# Reading a minibinder interface, one swap at a time

The target is a polyribonucleotide nucleotidyltransferase protein, or possibly one domain of it: MQHVKIPQDRIGVVIGEGGETMREIEQEAEVRLDIDSETGAVAVESVGDPVTALKGPDIVKAIGRGFAPEDALRLLENDMMLFDVIDIDAVARNPNDRKRLKGRLIGEDGRTRELMEDLTGADVAIYGSTLSIIGGPEQVEAVREAAEMILDGAPHGSVYSFLERRHNEMKNQGLEYHQFTG

The starting binder has 64 residues: DKEEQIKNIIREALKRAEDLDDEEAVKLFEEVYEALKKRFPGFSEKISKYLRPAIIEFIRRRRR

Computed backbone of the complex, before any changes:
């Protein structure tokens, strides 16, 4: 049995109207959820295929980190989908620094977050003190590197150039595999 | 790509094991190993090839 803690204001999102979201998660991930609404603690129990159920804790955590349930459930689309979390507080020196770094990750009108999504194909959520990522391994790695560059103080133009190179590399790798196999 | 799927499932299991005590982690690895063999018939040697070193590395990290 796995345990995940999520913010109290996200519990309602995990449950959904009439418990519909909770039942969908339980059915699709083959788990049972036991939610403590007072603490935000969620127990995740495997009740079906153990491999499918491995995704259960991350689905709940992704909703807690700002993803809509529809996006969090994409972790079940195939076995290659990953969930990753970058803790802004791990590098922030104080609350003002956290606010500044979070602002850099989001960018004006959310442009930086959208750029990361557009050029990698990953989904990105920024909530509380975290930036979270859903995607395939190469997509998640690309966003993680871009986010770490931003957190290290890299100029916006350098981050954009990096993302464009990774975008092209991922497209070329796909084309190379297609050409090799016919 | 079955091989890549197996590697990814093992990574997910290692991630889940981080929050478990040693006894629970061993049970998780055993359950995942049996489920992988069922899900990917004919890949038992590759499953063992990837899972065994990952478990050893996991144990070493917890000690040091």
């Amino acid at each position: 049995m796995q345990h995940v803690k999520i913010p109290q204001d996200r519990i309602g999102v995990v449950i959904g109207e009439g418990g519909e979201t909770m039942r969908e998660i339980e059915q699709e991930a083959e788990v049972r959820l036991d939610i403590d609404s007072e603490t935000g603690a969620v127990a995740v129990e495997s009740v079906g295929d153990p491999v499918t159920a491995l995704k259960g804790p991350d689905i709940v955590k992704a909703i807690g980190r700002g993803f809509a349930p529809e996006d969090a459930l994409r972790l079940l689309e195939n076995d290659m989908m990953l969930f990753d979390v970058i803790d802004i507080d791990a590098v922030a020196r104080n609350p003002n620094d956290r606010k500044r770094l979070k602002g850099r990750l989001i960018g004006e009108d959310g442009r930086t977050r959208e750029l990361m999504e557009d050029l990698t194909g990953a989904d990105v959520a920024i909530y509380g003190s975290t930036l979270s990522i859903i995607g395939g391994p190469e997509q998640v790695e690309a966003v993680r590197e871009a986010a770490e560059m931003i957190l290290d103080g890299a100029p916006h133009g350098s981050v954009y150039s990096f993302l464009e190179r990774r975008h092209n590399e991922m497209k070329n790798q796909g084309l190379e595999y297609h050409q090799f196999t016919g | 790509d079955k091989e890549e799927q197996i590697k990814n499932i093992i990574r997910e299991a290692l991630k889940r094991a981080e929050d478990l005590d040693d006894e629970e982690a061993v049970k998780l690895f055993e359950e995942v190993y049996e489920a992988l063999k069922k899900r990917f018939p004919g890949f038992s040697e590759k499953i063992s090839k990837y899972l065994r070193p990952a478990i050893i590395e996991f144990i070493r990290r917890r000690r040091r």

The site combines target helix residues P50, V51, T52, L54, K55, P57 and D58 with strand residues Q2 and L82 and loop residues M1, D49, D79, M80 and M81. It mixes nonpolar surface with several charges, mostly negative, and the binder faces it with helices 1 and 2.

Every structure here is a prediction, and every outcome is computed from those structures rather than measured. Each design makes one swap in the template, the best binder so far, and is compared with it.

## 1. R16F

Q: What happens when R16, on binder helix 1, becomes an aromatic phenylalanine?

A: The swap is predicted to be damaging. R16 lies against target Q2, L54 and P57, hydrogen-bonds to the L54 backbone and forms a salt bridge with D58. A phenyl ring could cover nonpolar surface but can make neither polar link, and the variant cannot be placed reliably.

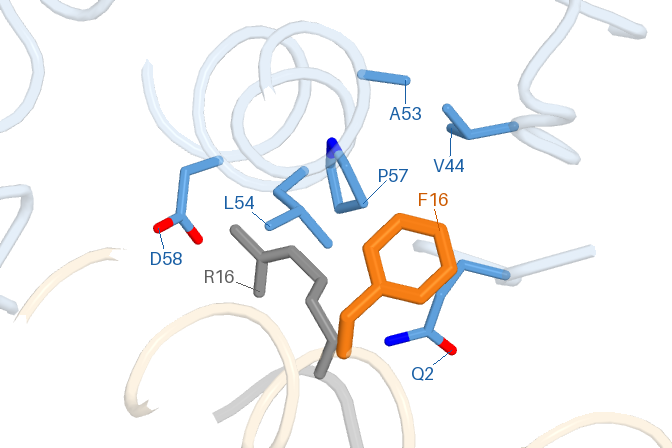
R16F near target Q2, L54, P57 and D58, with the old side chain gray, the new one orange and target residues blue. In every panel, a dashed line is a polar contact in that particular model; the text follows the consensus of the predictions, so the two can differ.

## 2. R16Q

Q: How does a polar, uncharged glutamine fare at the same position?

A: R16Q is also predicted to be damaging, and its binding mode is uncertain. Glutamine can donate hydrogen bonds, but it is shorter than arginine and has no charge to pair with target D58. Polarity alone seems insufficient.

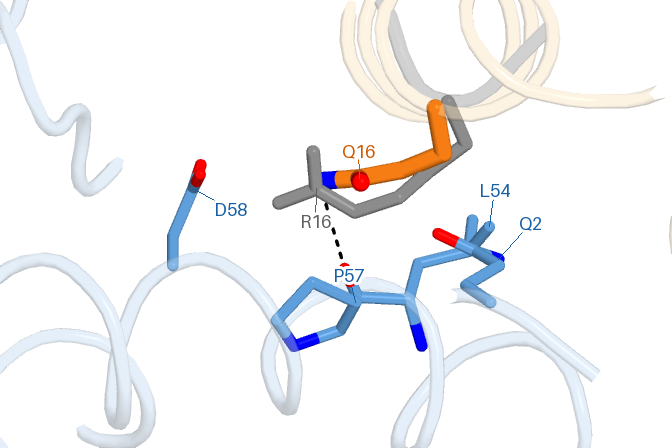
R16Q beside target Q2, L54, P57 and D58.

## 3. R16A

Q: And if the side chain is trimmed to alanine?

A: Again the prediction is a damaging swap, with no dependable pose. Alanine favors helices but cannot reach across target Q2, L54 and P57 to D58. All three replacements lose arginine's combination of length and positive charge, which is probably what this spot needs. R16 stays.

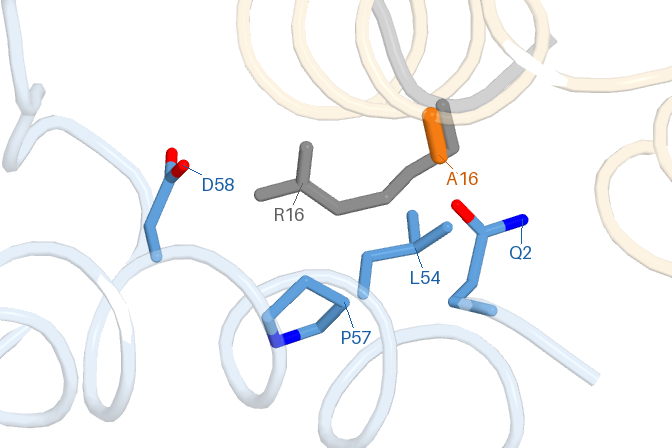
R16A laid onto the template's pose, with target Q2, L54, P57 and D58.

## 4. R39E

Q: What follows from reversing the charge at position 39, on binder helix 2?

A: The reversal is predicted to be damaging. R39 forms salt bridges with target D49 and D79 while resting against V51. Glutamate would put a negative charge between those acids, and the likely repulsion may explain why no clear pose emerges.

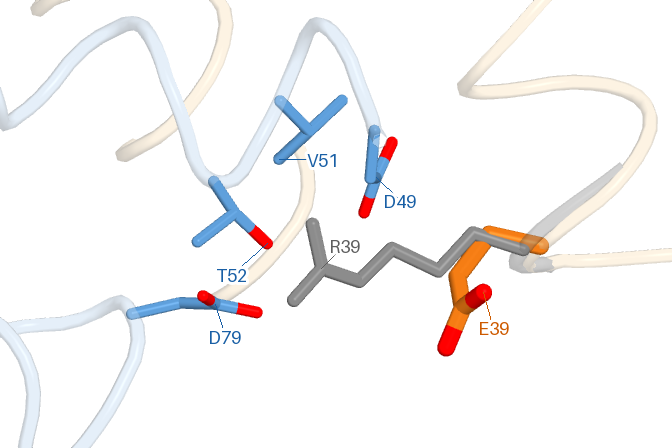
R39E overlaid on the template's pose, near target D49, V51 and D79.

## 5. L36A

Q: What does shrinking L36, also on helix 2, do?

A: L36A is predicted to be tolerated, with essentially no change. The leucine has no consistent target contact in this template. The alanine only grazes target V51, and binder R39 gains packing against D79. These shifts bring no net benefit, so the template keeps L36.

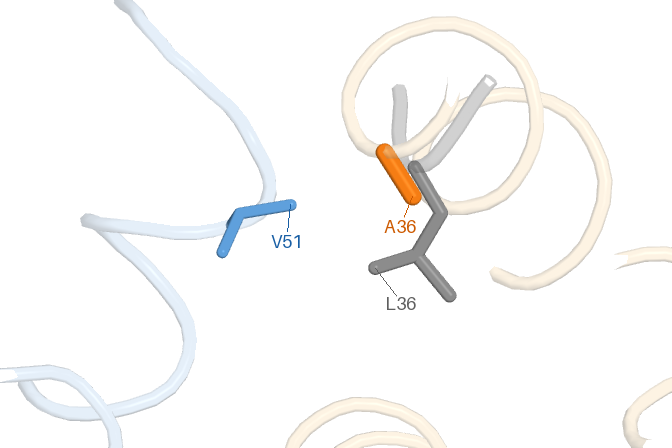
L36A next to target V51.

## 6. Q5R

Q: Early in helix 1, what if Q5 becomes arginine?

A: This swap is predicted to be strongly advantageous. Q5 rests against target D79 and M80. Arginine preserves that packing and adds a salt bridge with D79, so the gain plausibly comes from matching a charge without giving up surface contact. The Q5R design becomes the template.

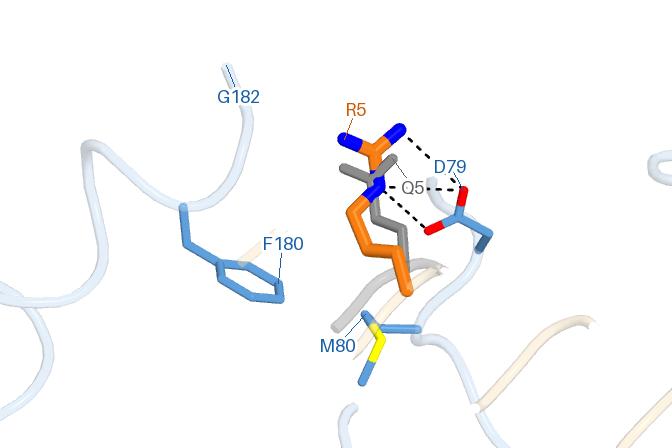
Q5R with target D79, M80, F180 and G182.

## 7. I9R

Q: One helical turn along, how does arginine fare in place of I9?

A: It is predicted to be severely damaging. I9 nestles against target V51 and D79, whereas the variant finds no convincing placement. Despite the nearby acid, this position probably needs a compact nonpolar group against V51, where a long, charged side chain would be costly to bury.

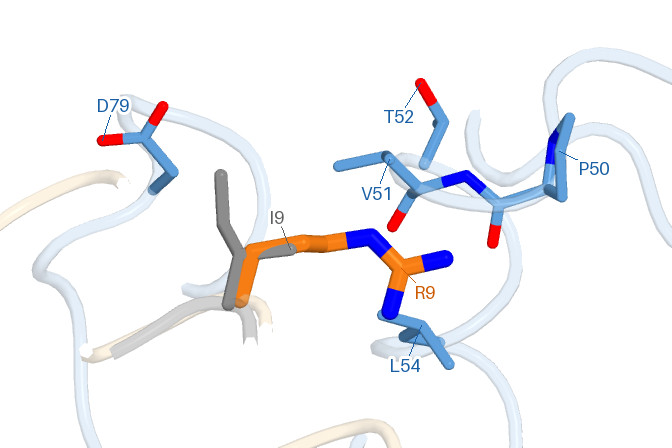
I9R superimposed on the template's pose, with target P50, V51, L54 and D79.

## 8. N8D

Q: What comes of turning N8, on helix 1, into the similarly shaped aspartate?

A: The effect is predicted to be highly damaging, and the pose becomes uncertain. N8 hydrogen-bonds to the backbone of target D79 and lies against M80. Aspartate lacks the amide's hydrogen-bond donor and brings negative charge close to D79. Either change could account for the loss.

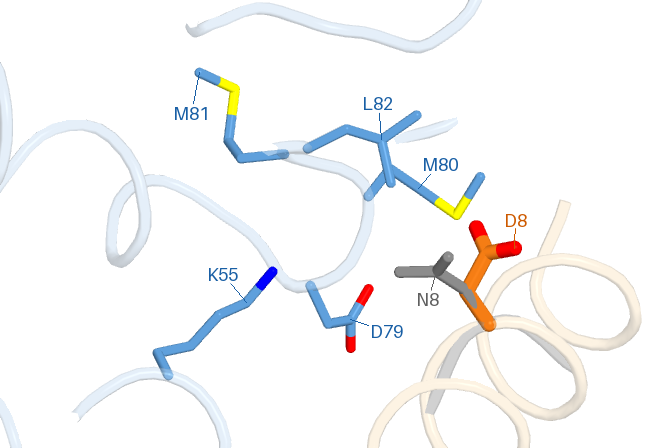
N8D laid onto the template's pose, near target K55, D79, M80 and M81.

## 9. V32Y

Q: On helix 2, what happens when V32 grows into tyrosine?

A: V32Y is predicted to be very damaging. The small valine sits against target L54, and with tyrosine the complex has no well-defined arrangement. A reasonable inference is that the ring is too large for the space between the two proteins.

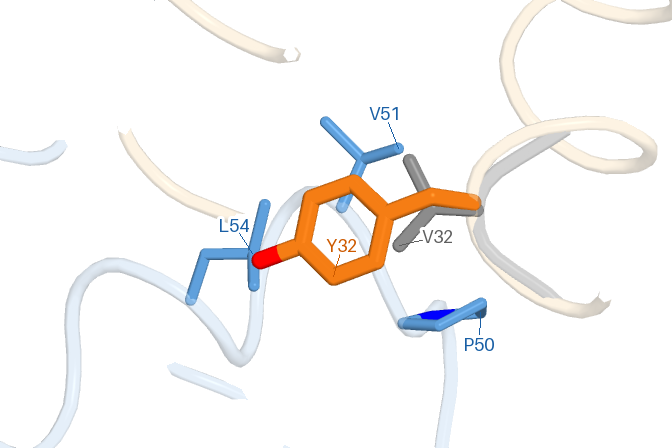
V32Y overlaid on the template's pose, with target P50, V51 and L54.

## 10. F40M

Q: How does methionine compare with F40, in the binder loop after helix 2?

A: The swap is predicted to be damaging. F40 only brushes target D79, and M40 makes no lasting contact. So small a difference does not explain the result. The ring may support the binder's own structure, but that is conjecture.

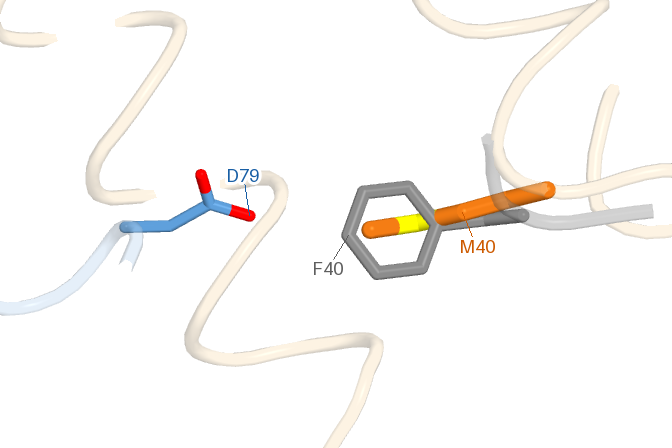
F40M near target D79.

## 11. E31W

Q: What if tryptophan replaces E31 on helix 2?

A: The result is predicted to be severely damaging. In the current template, E31 lies against target P50, while the variant cannot be positioned with confidence. Aromatic rings often stack well on proline, but here the rigid indole may crowd a spot that flexible glutamate fits.

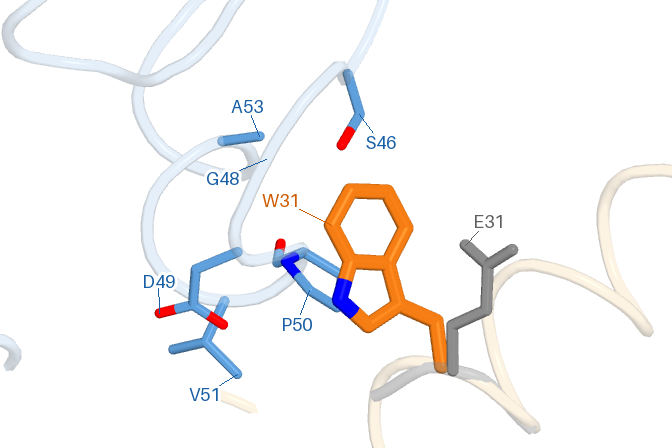
E31W superimposed on the template's pose, with target G48, D49, P50 and V51.

## 12. E12L

Q: Back on helix 1, what does exchanging E12 for leucine do?

A: E12L is predicted to be advantageous. E12 packs against target L54 and K55 and, in this template, forms a salt bridge with K55. Leucine loses the bridge but keeps the packing. It probably suits L54 and the hydrocarbon stem of K55 better, and it removes an acid that sat near target D58 in the starting design. Q5R/E12L becomes the template.

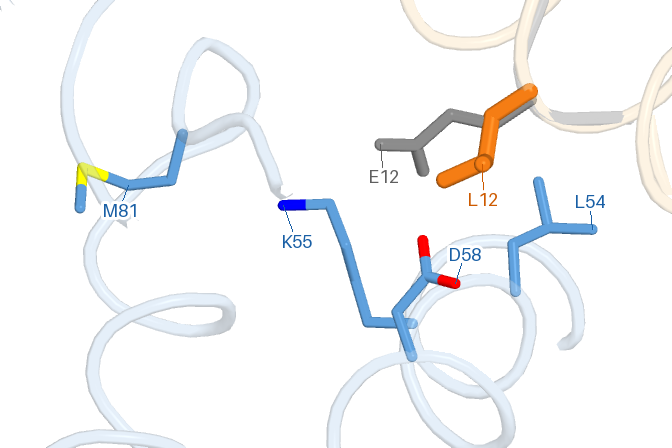
E12L among target L54, K55, D58 and M81.

## 13. D19N

Q: What is the effect of neutralizing D19, further along helix 1?

A: The swap is predicted to be tolerated, leaving things about level. D19 makes only glancing contact with target Q2, whereas N19 hydrogen-bonds to it. A bond at the edge of an interface may merely replace one to water. The swap is not carried forward.

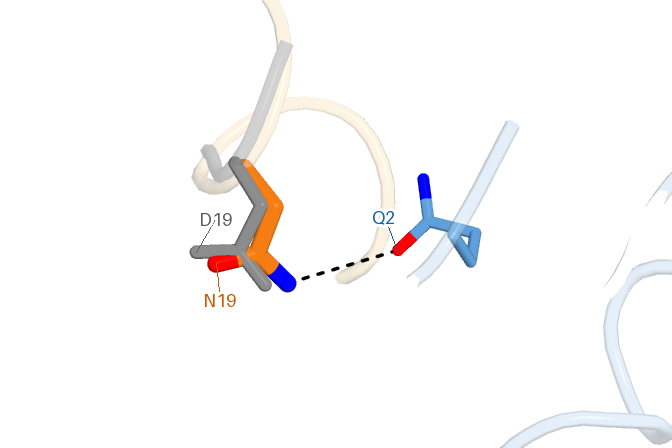
D19N beside target Q2.

## 14. I9Y

Q: Returning to position 9, how does tyrosine fare?

A: It is predicted to be damaging. Tyrosine retains isoleucine's contacts with target V51 and D79, reaches K55 and hydrogen-bonds to D79, while binder A35 gains contact with V51. The added contacts do not explain the decline. Taken with I9R, it suggests that this position prefers a compact aliphatic residue to a larger one with a polar tip.

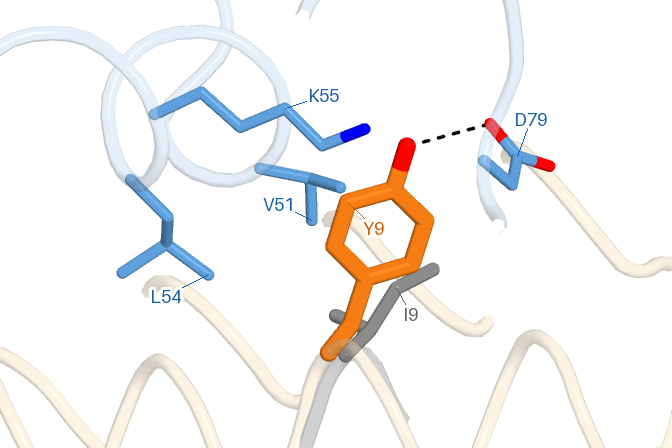
I9Y with target V51, L54, K55 and D79.

## 15. D1S

Q: What happens when D1, at the binder's N-terminus, becomes serine?

A: D1S is predicted to be tolerated, with no appreciable change. Neither residue touches the target consistently, so removing this charge probably has little bearing on the interface. The template keeps D1.

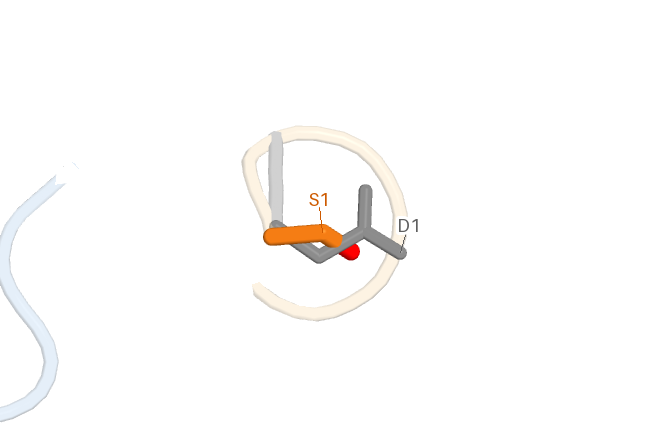
D1S, with no target residue close enough to be drawn.

## What this target wants

The best design overall is Q5R/E12L, predicted to be far better than the start and to have a well-defined interface: DKEERIKNIIRLALKRAEDLDDEEAVKLFEEVYEALKKRFPGFSEKISKYLRPAIIEFIRRRRR

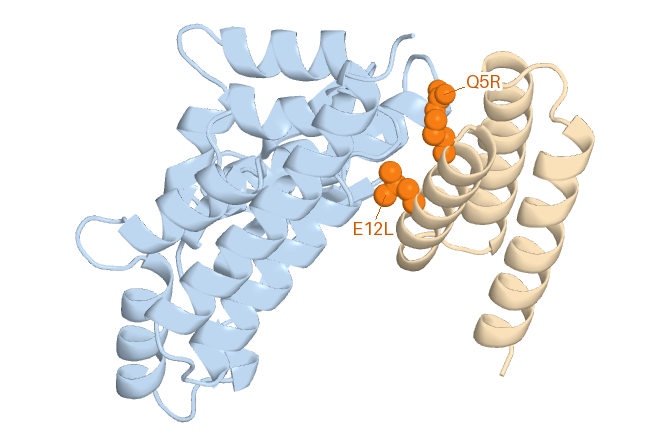
The whole final complex, with the target pale blue, the binder pale orange and the side chains that differ from the start as orange spheres.

The predictions favor positive charges facing the target's acids: binder R5 at D79, R16 at D58, and R39 at D49 and D79. Binder K15 also pairs with D58, though no swap tests it. At position 8 they favor asparagine, whose neutral amide can hydrogen-bond to the D79 backbone.

Between these polar anchors, they favor modestly sized nonpolar side chains: binder I9 against target V51, L12 against L54 and K55, and V32 against L54. The untested A13 and A35 add contact with L54 and P50, respectively. Binder positions 1, 19 and 36 accept the swaps tried, while F40 is worth keeping.

The predictions argue against acids at binder positions 8 and 39, loss of arginine at 16, a charge or tyrosine at 9, and bulky rings at 31 and 32. They favor a contact whose size and chemistry suit its surroundings over simply adding more contacts.